The starting design was a nanobody seated against a hydrogenase maturation protease from Pseudomonadota, which it met with all three CDR loops and part of its framework. The structures were generated by a model, and the effects on binding were predicted from those interfaces, not measured.

Target sequence: MSVVVFAVGNPSRGDDALGPLLMAGLEQQARPGVHLVSDFQLQIEHALDLEGHQLALFIDAGTGTPAPFDFREIGPAATRPVSSHALAPEAVLQVYADIQRRPPPAAFVLCVCGEDFRLGEGLSPAAERNLAAARGHLERCLEQADPACWRRYIDSLAASELST

Starting nanobody, numbered sequentially and not by an antibody scheme: QVQLVESGGGLVQAGGSLRLSCAASERTLSDYPRGWFRQAPGKEREFVAAISWNGRSTDYADSVKGRFTISRDNNKNTISLQMNSLKPEDTAVYYCAAFEVISDSTLSTIEFHWGQGTQVTVSS

Modelled complex:
Amino acid sequence: MSVVVFAVGNPSRGDDALGPLLMAGLEQQARPGVHLVSDFQLQIEHALDLEGHQLALFIDAGTGTPAPFDFREIGPAATRPVSSHALAPEAVLQVYADIQRRPPPAAFVLCVCGEDFRLGEGLSPAAERNLAAARGHLERCLEQADPACWRRYIDSLAASELST
Amino acid sequence: QVQLVESGGGLVQAGGSLRLSCAASERTLSDYPRGWFRQAPGKEREFVAAISWNGRSTDYADSVKGRFTISRDNNKNTISLQMNSLKPEDTAVYYCAAFEVISDSTLSTIEFHWGQGTQVTVSS
Repeated sequence: MSVVVFAVGNPSRGDDALGPLLMAGLEQQARPGVHLVSDFQLQIEHALDLEGHQLALFIDAGTGTPAPFDFREIGPAATRPVSSHALAPEAVLQVYADIQRRPPPAAFVLCVCGEDFRLGEGLSPAAERNLAAARGHLERCLEQADPACWRRYIDSLAASELST
Repeated sequence: QVQLVESGGGLVQAGGSLRLSCAASERTLSDYPRGWFRQAPGKEREFVAAISWNGRSTDYADSVKGRFTISRDNNKNTISLQMNSLKPEDTAVYYCAAFEVISDSTLSTIEFHWGQGTQVTVSS
């Protein structure tokens, strides 16, 4: 199954480097059927990168995200104006649907919890731990690049939270 | 050995413009995102602007959005910062940087390569 993976973040702004660091790992692996796209933030043009893929993954970082990361399925939504610095992944999916006049690929977000987005070299100690957990999950996802598998991973993560 | 050299700093009146330039000694820096930081006396170094390796994406500190523009020329291995509508609070030493993303089997980190800095002074 063909997968496109987007990783966004500015590597010069503390924990906003989480996406770029995960992407650098993927670039070394050269996984067949995995197409990689990186940028500081999502742009309207990224809707073009969805074409020809059955599965999409958006990697980002956020301070409001539960540690170590949040993993969820998303759909198209025209809820964000283009006046902000960054488009939401849902808006990129909506642009694709508008242009192609068909549903976008199945799409998921891996948002890694970041704590310190100030200028500084390196990640915060908490972000380093969160990166390690997110890397493990990302590698598991790409070994089984299938929407049904990823939905089961979401269910498994939710069950784990309840049992702890 | 990586060297980044800034130029174009100086004294300018409030409301004026200035263009900073930063040359890199090695071509390999054209593969990295690059940016500008500044440090005013008694303050911490702060982010100003960054540009992706291919120049398609930029990021700006809120304090400079709409006034400053970063650009890059990979043929000349340089980046520039066009600074318009300058204010006294823009007074600082401006540093250029390159951000090397390093990932190996157990370590992922960002290495910063810094220039020596160029002074920008905005008088009222």

CDR1 and CDR2 gathered around the target's Phe40, with CDR2 adding polar bonds to nearby loop residues. CDR3 lay against the target's helical residues Ala17, Leu21 and Ala24 and reached Arg135. Aromatic side chains from CDR3 and the framework covered the target's Ser12, Arg13 and Glu121.

The first candidate combined Pro33Phe and Ser108Thr. In CDR1, Pro33 had rested on the target's Pro11 and Phe40, while Ser108 in CDR3 had touched Leu21 and hydrogen-bonded to Arg135. The pair was predicted to impair binding and was dropped. Both new residues kept those contacts, but the framework's Trp114 lost its hydrogen bond to the target's Glu121, possibly through a shift in seating.

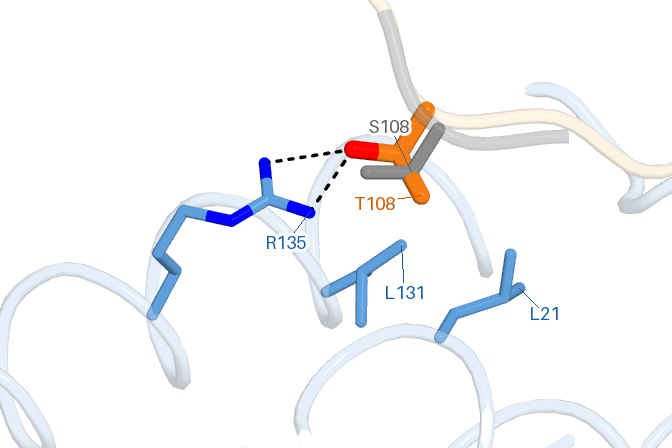
Ser108Thr beside Leu21, Leu131 and Arg135, with the old side chain gray, the new one orange and target residues blue. Here and below, any dashes link polar atoms that lie close in one sampled model; the description keeps to bonds found in a majority of the models.

Phe112Val replaced a CDR3 ring that lay against the target's Ser12 and Glu121. It was predicted to be very harmful. The complex could not be modelled reliably, though a short valine would plausibly fail to span the surface that the ring had covered.

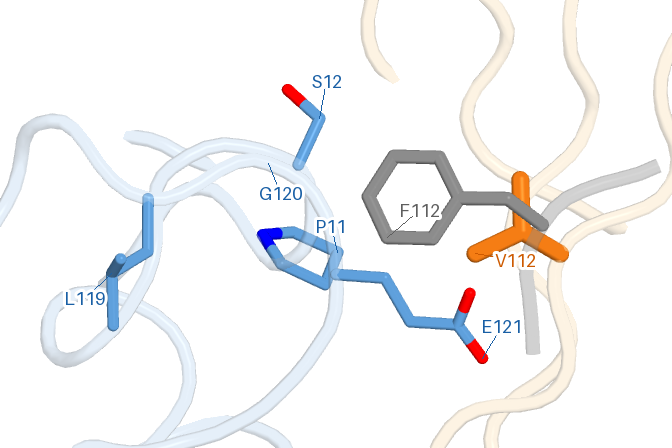
Phe112Val near the target's Ser12, Leu119 and Glu121.

Ala50His and Val101Phe enlarged two side chains, one in CDR2 against the target's Phe40 and one in CDR3 against its Leu21. Together they were predicted to impair binding severely. No dependable pose emerged, and crowding at either site could have been responsible.

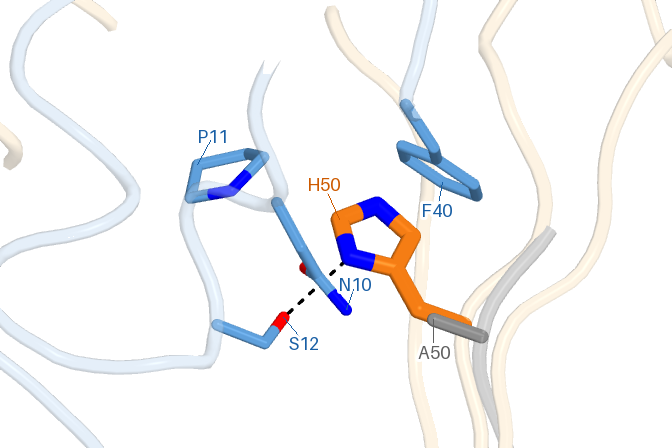
Ala50His near the target's Pro11 and Phe40.

Phe99Tyr added a hydroxyl to a CDR3 ring touching the target's Ser12. The prediction was a large loss of binding. Tyrosine touched both Pro11 and Ser12, and the binder's Ser108 gained a hydrogen bond to the backbone of the target's Leu21, so the contacts did not explain the loss. Burying a hydroxyl without a partner was one possible cost.

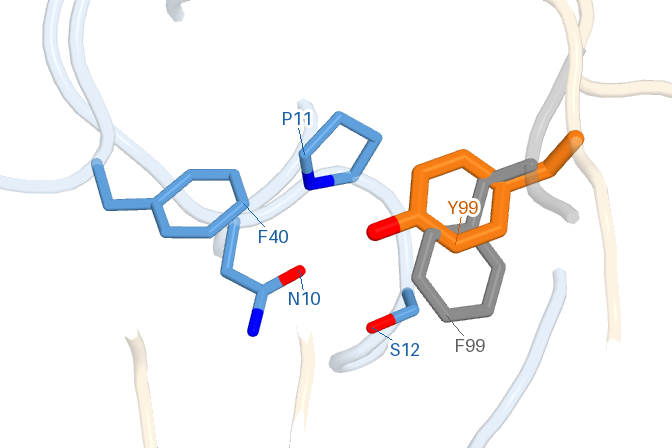
Phe99Tyr beside the target's Pro11 and Ser12.

Thr58His and Asp59Phe altered neighbours in CDR2. The backbone of Thr58 had hydrogen-bonded to the target's Gln41, while Asp59 had hydrogen-bonded to Asn10, formed a salt bridge with Arg13 and touched Phe40. This change was predicted to be very harmful, and the binder's placement became uncertain. Phenylalanine could supply neither of aspartate's polar bonds, although the histidine may also have contributed.

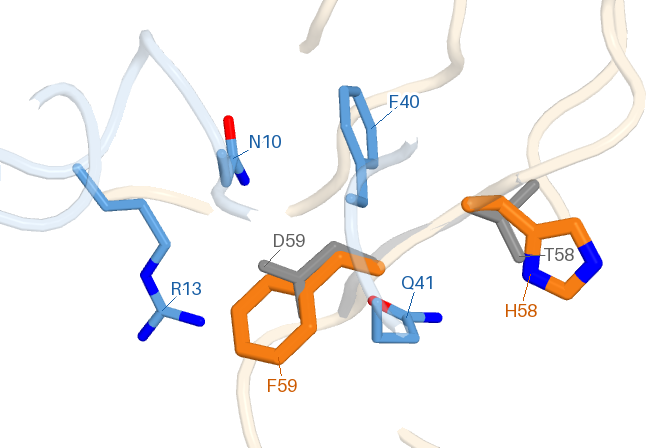
Thr58His and Asp59Phe laid onto the earlier design's pose, with the target's Asn10, Arg13, Phe40 and Gln41.

Thr58Met changed only the residue bonded to the target's Gln41. It was predicted to be harmless but no improvement, and the starting design remained the best design so far. The hydrogen bond survived, presumably because it used the binder's backbone and did not require threonine.

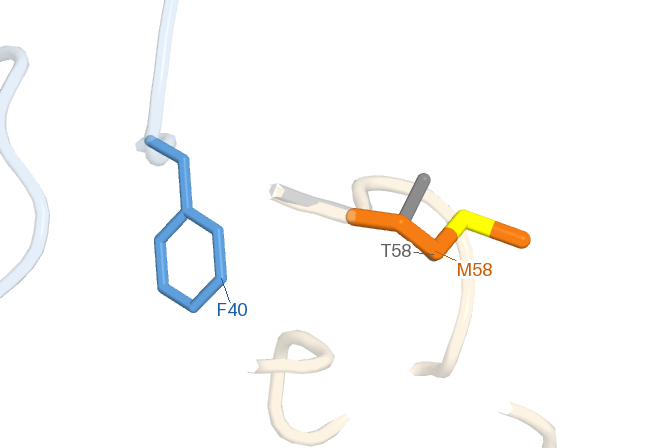
Thr58Met beside the target's Phe40.

Pro33Ile came with Ser52Asn in CDR2. Both original residues had touched the target's Phe40, and the proline had also met Pro11. Predicted binding was essentially unchanged, so the pair was not kept. These contacts persisted, and the binder's Ser108 gained a hydrogen bond to the target backbone at Leu21. The mutations might each have been neutral or might have offset one another.

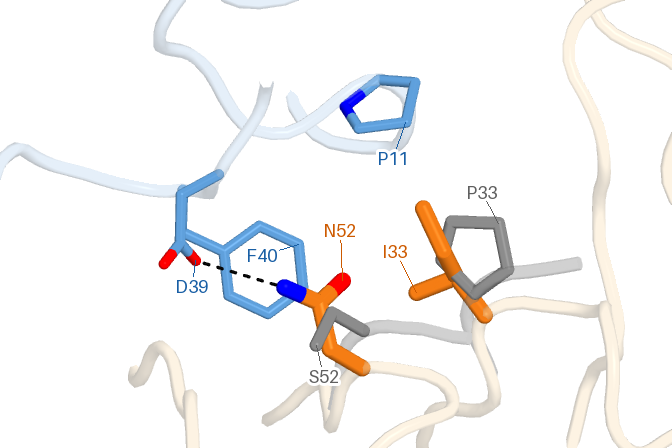
Pro33Ile and Ser52Asn with the target's Pro11, Asp39 and Phe40.

Pro33Lys and Ser57Asp introduced two charges. Pro33 had lain on the target's Pro11 and Phe40, and Ser57 in CDR2 had touched Phe40 and hydrogen-bonded to Asp39. The combination was predicted to impair binding greatly, and it gave no trustworthy structure. Repulsion between the new aspartate and Asp39 was a plausible cause, as was placing lysine against a nonpolar patch.

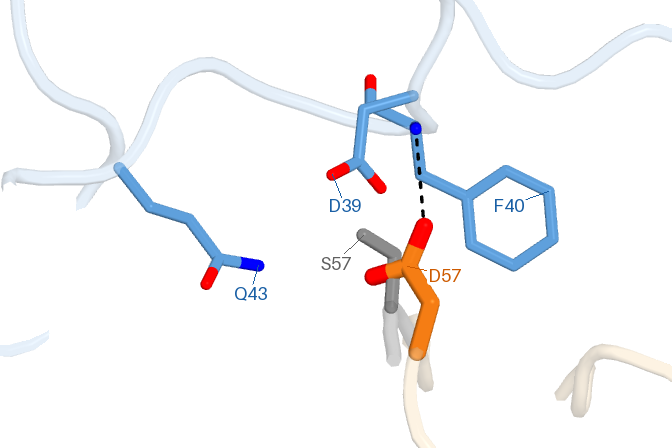
Ser57Asp near the target's Asp39, Phe40 and Gln43.

Ser52Asn was then made alone, where serine had touched the target's Phe40. It was predicted to improve binding, and this candidate became the best design so far. Asparagine retained the contact and hydrogen-bonded to the target's Asp39, probably because its amide reached farther than the serine hydroxyl. That bond had been absent alongside Pro33Ile, suggesting that the isoleucine had masked the benefit.

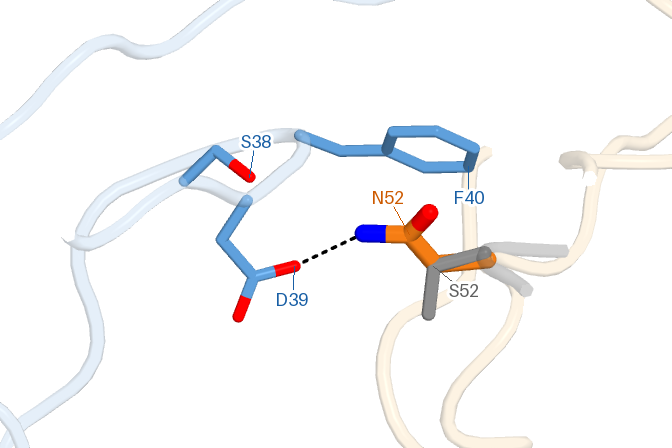
Ser52Asn beside the target's Ser38, Asp39 and Phe40.

Val101Ala and Ser108Leu were made in CDR3 on this new background. Here Val101 had touched the target's Pro11, Leu21 and Ala24, while Ser108 had rested on Leu21 and hydrogen-bonded to its backbone and to Arg135. The pair was predicted to be helpful, and both mutations were carried forward. Ala101 settled on the target's Pro20 and Leu21, Leu108 lay against Leu21 and Arg135, and the binder's Ser103 gained packing against Gln28. Nonpolar coverage of the helices may have outweighed the lost hydrogen bonds, though neither mutation was tested alone.

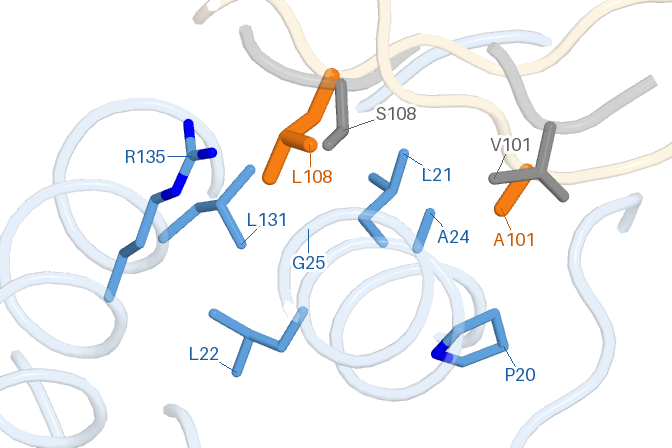
Val101Ala and Ser108Leu among the target's Pro20, Leu21, Leu131 and Arg135.

Phe99Ile and Ile110Val trimmed two CDR3 side chains. Phe99 had covered the target's Pro11 and Ser12, and Ile110 its Pro11, Ala17 and Leu21. Binding was predicted to suffer, and the candidate was set aside. Ile99 kept both partners, but Val110 reached only Leu21, and the binder's Ala101 lost Pro20 and Leu21. New contacts elsewhere apparently did not make up for this thinner hydrophobic packing.

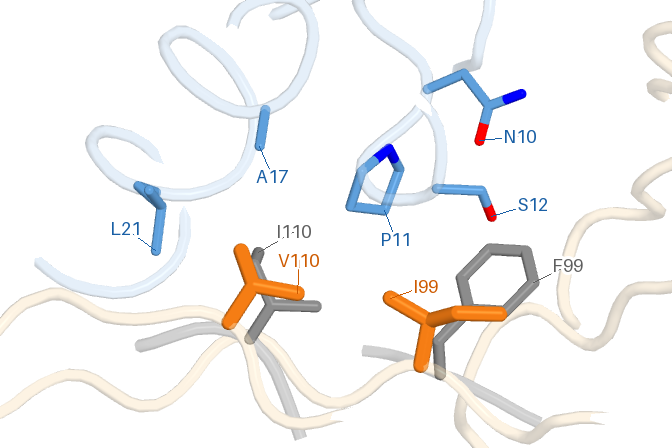
Phe99Ile and Ile110Val with the target's Pro11, Ser12, Ala17 and Leu21.

Pro33Val was paired with Thr106Gly in CDR3. The proline had touched the target's Phe40, and the threonine's backbone had hydrogen-bonded to Arg135. The result was predicted to be much weaker binding. With no reliable pose to inspect, the loss could not be traced to a particular contact.

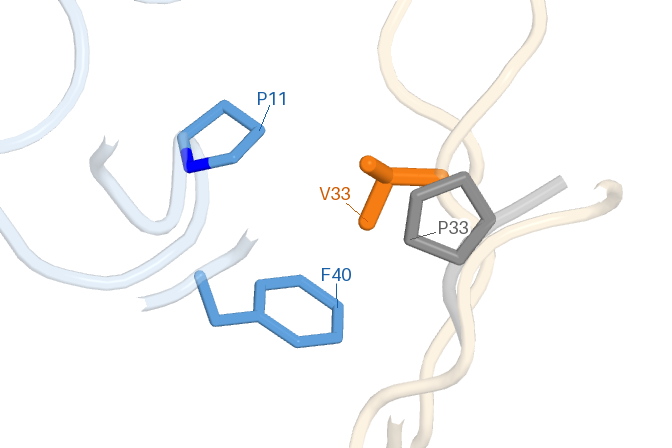
Pro33Val beside the target's Pro11 and Phe40.

Pro33Val, again at the contact with the target's Phe40, was next combined with Ser103Asp. Ser103 in CDR3 had touched the target's Ala24 and Gln28 and hydrogen-bonded to the latter. This pair too was predicted to be very harmful and left the binder's position unresolved. Suspicion fell on the shared valine, which may have disturbed a loop shape set by proline.

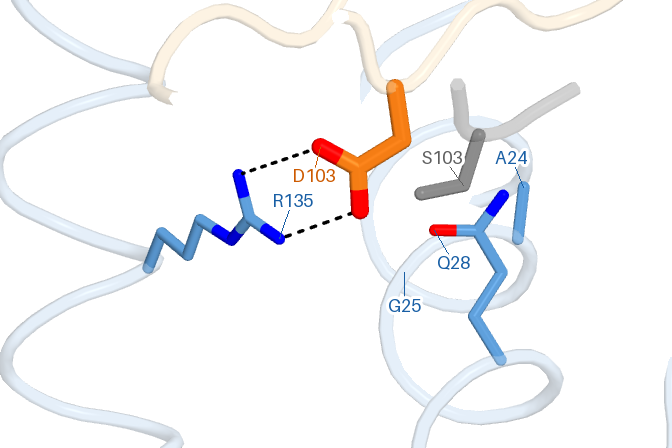
Ser103Asp near the target's Ala24, Gln28 and Arg135.

Ser103Asp and Ser105Gly changed the serine bonded to the target's Gln28 and another CDR3 serine that only grazed it. They were predicted to be harmless, but offered no gain and were not retained. Asp103 touched the target's Gly25 and Gln28 and formed a salt bridge with Arg135, while Gly105 made no lasting contact. The bridge may merely have compensated for the lost hydrogen bond. Tolerance of aspartate here further implicated Pro33Val in the preceding candidate.

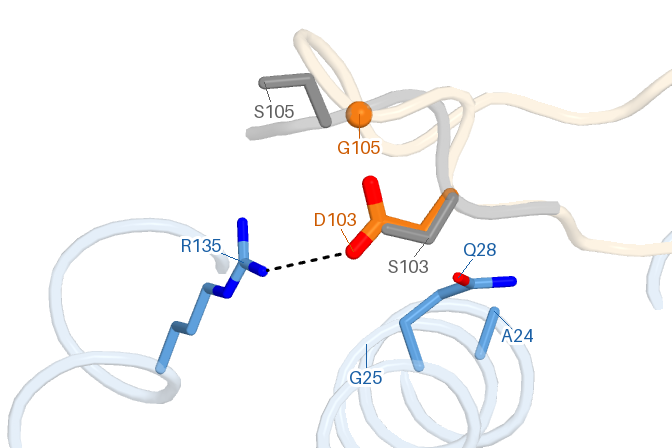
Ser103Asp and Ser105Gly with the target's Gly25, Gln28 and Arg135.

Glu100Lys and Thr106Gly both lay in CDR3, where Glu100 had made no consistent contact and Thr106 had bonded through its backbone to the target's Arg135. The pair was predicted to improve binding and was kept. Lys100 likewise found no steady partner, Gly106 preserved the backbone bond, and the binder's Leu108 now also reached the target's Leu131. Glycine may have let the loop settle closer, but the charge reversal could also have mattered.

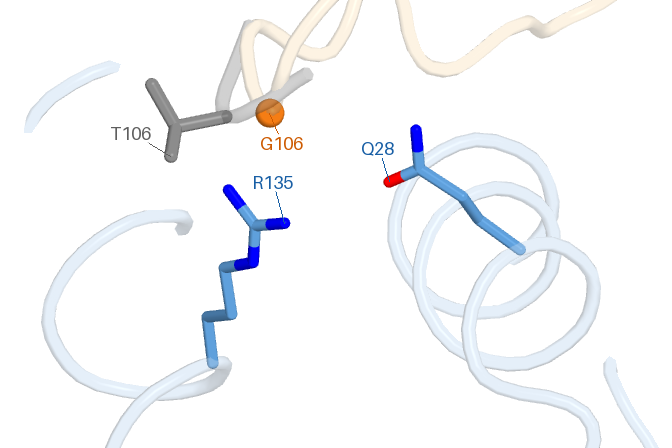
Thr106Gly near the target's Gln28 and Arg135.

That candidate was the best overall. It carried Ser52Asn, Glu100Lys, Val101Ala, Thr106Gly and Ser108Leu, had a confidently modelled interface, and was predicted to bind far better than the starting design.

Final sequence: QVQLVESGGGLVQAGGSLRLSCAASERTLSDYPRGWFRQAPGKEREFVAAINWNGRSTDYADSVKGRFTISRDNNKNTISLQMNSLKPEDTAVYYCAAFKAISDSGLLTIEFHWGQGTQVTVSS

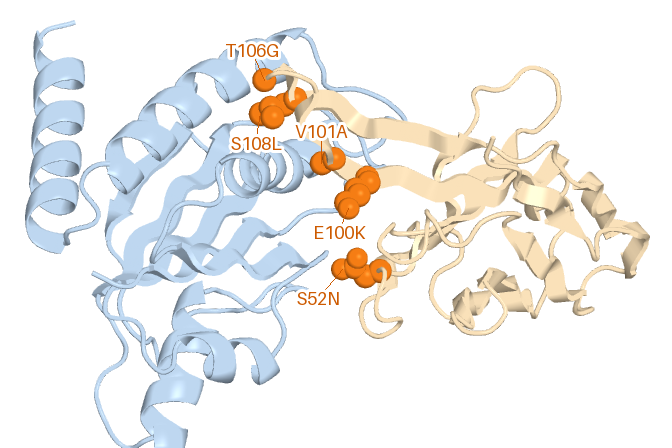
The whole final complex, with the target pale blue, the binder pale orange and side chains that differ from the start as orange spheres.

Around the target's Phe40, the predictions favored compact binder residues, Pro33 and Ala50, bordered by specific polar groups: Asn52 and Ser57 for the target's Asp39, and Asp59 for its Asn10 and Arg13. Over the target's Ser12 they favored phenylalanines at binder positions 99 and 112. The helical surface around its Leu21 was best served by a small Ala101 with the larger aliphatic Leu108 and Ile110. Binder positions 58 and 106 bonded through the backbone and accepted methionine and glycine respectively, the latter alongside Lys100.

The predictions argued against shrinking Phe112 or adding a hydroxyl to Phe99. Less directly, because the evidence came from paired mutations, they also discouraged replacing Pro33, adding bulk at 50 and 101, trimming 99 and 110 together, removing the carboxylate at 59, or placing an acid opposite the target's Asp39.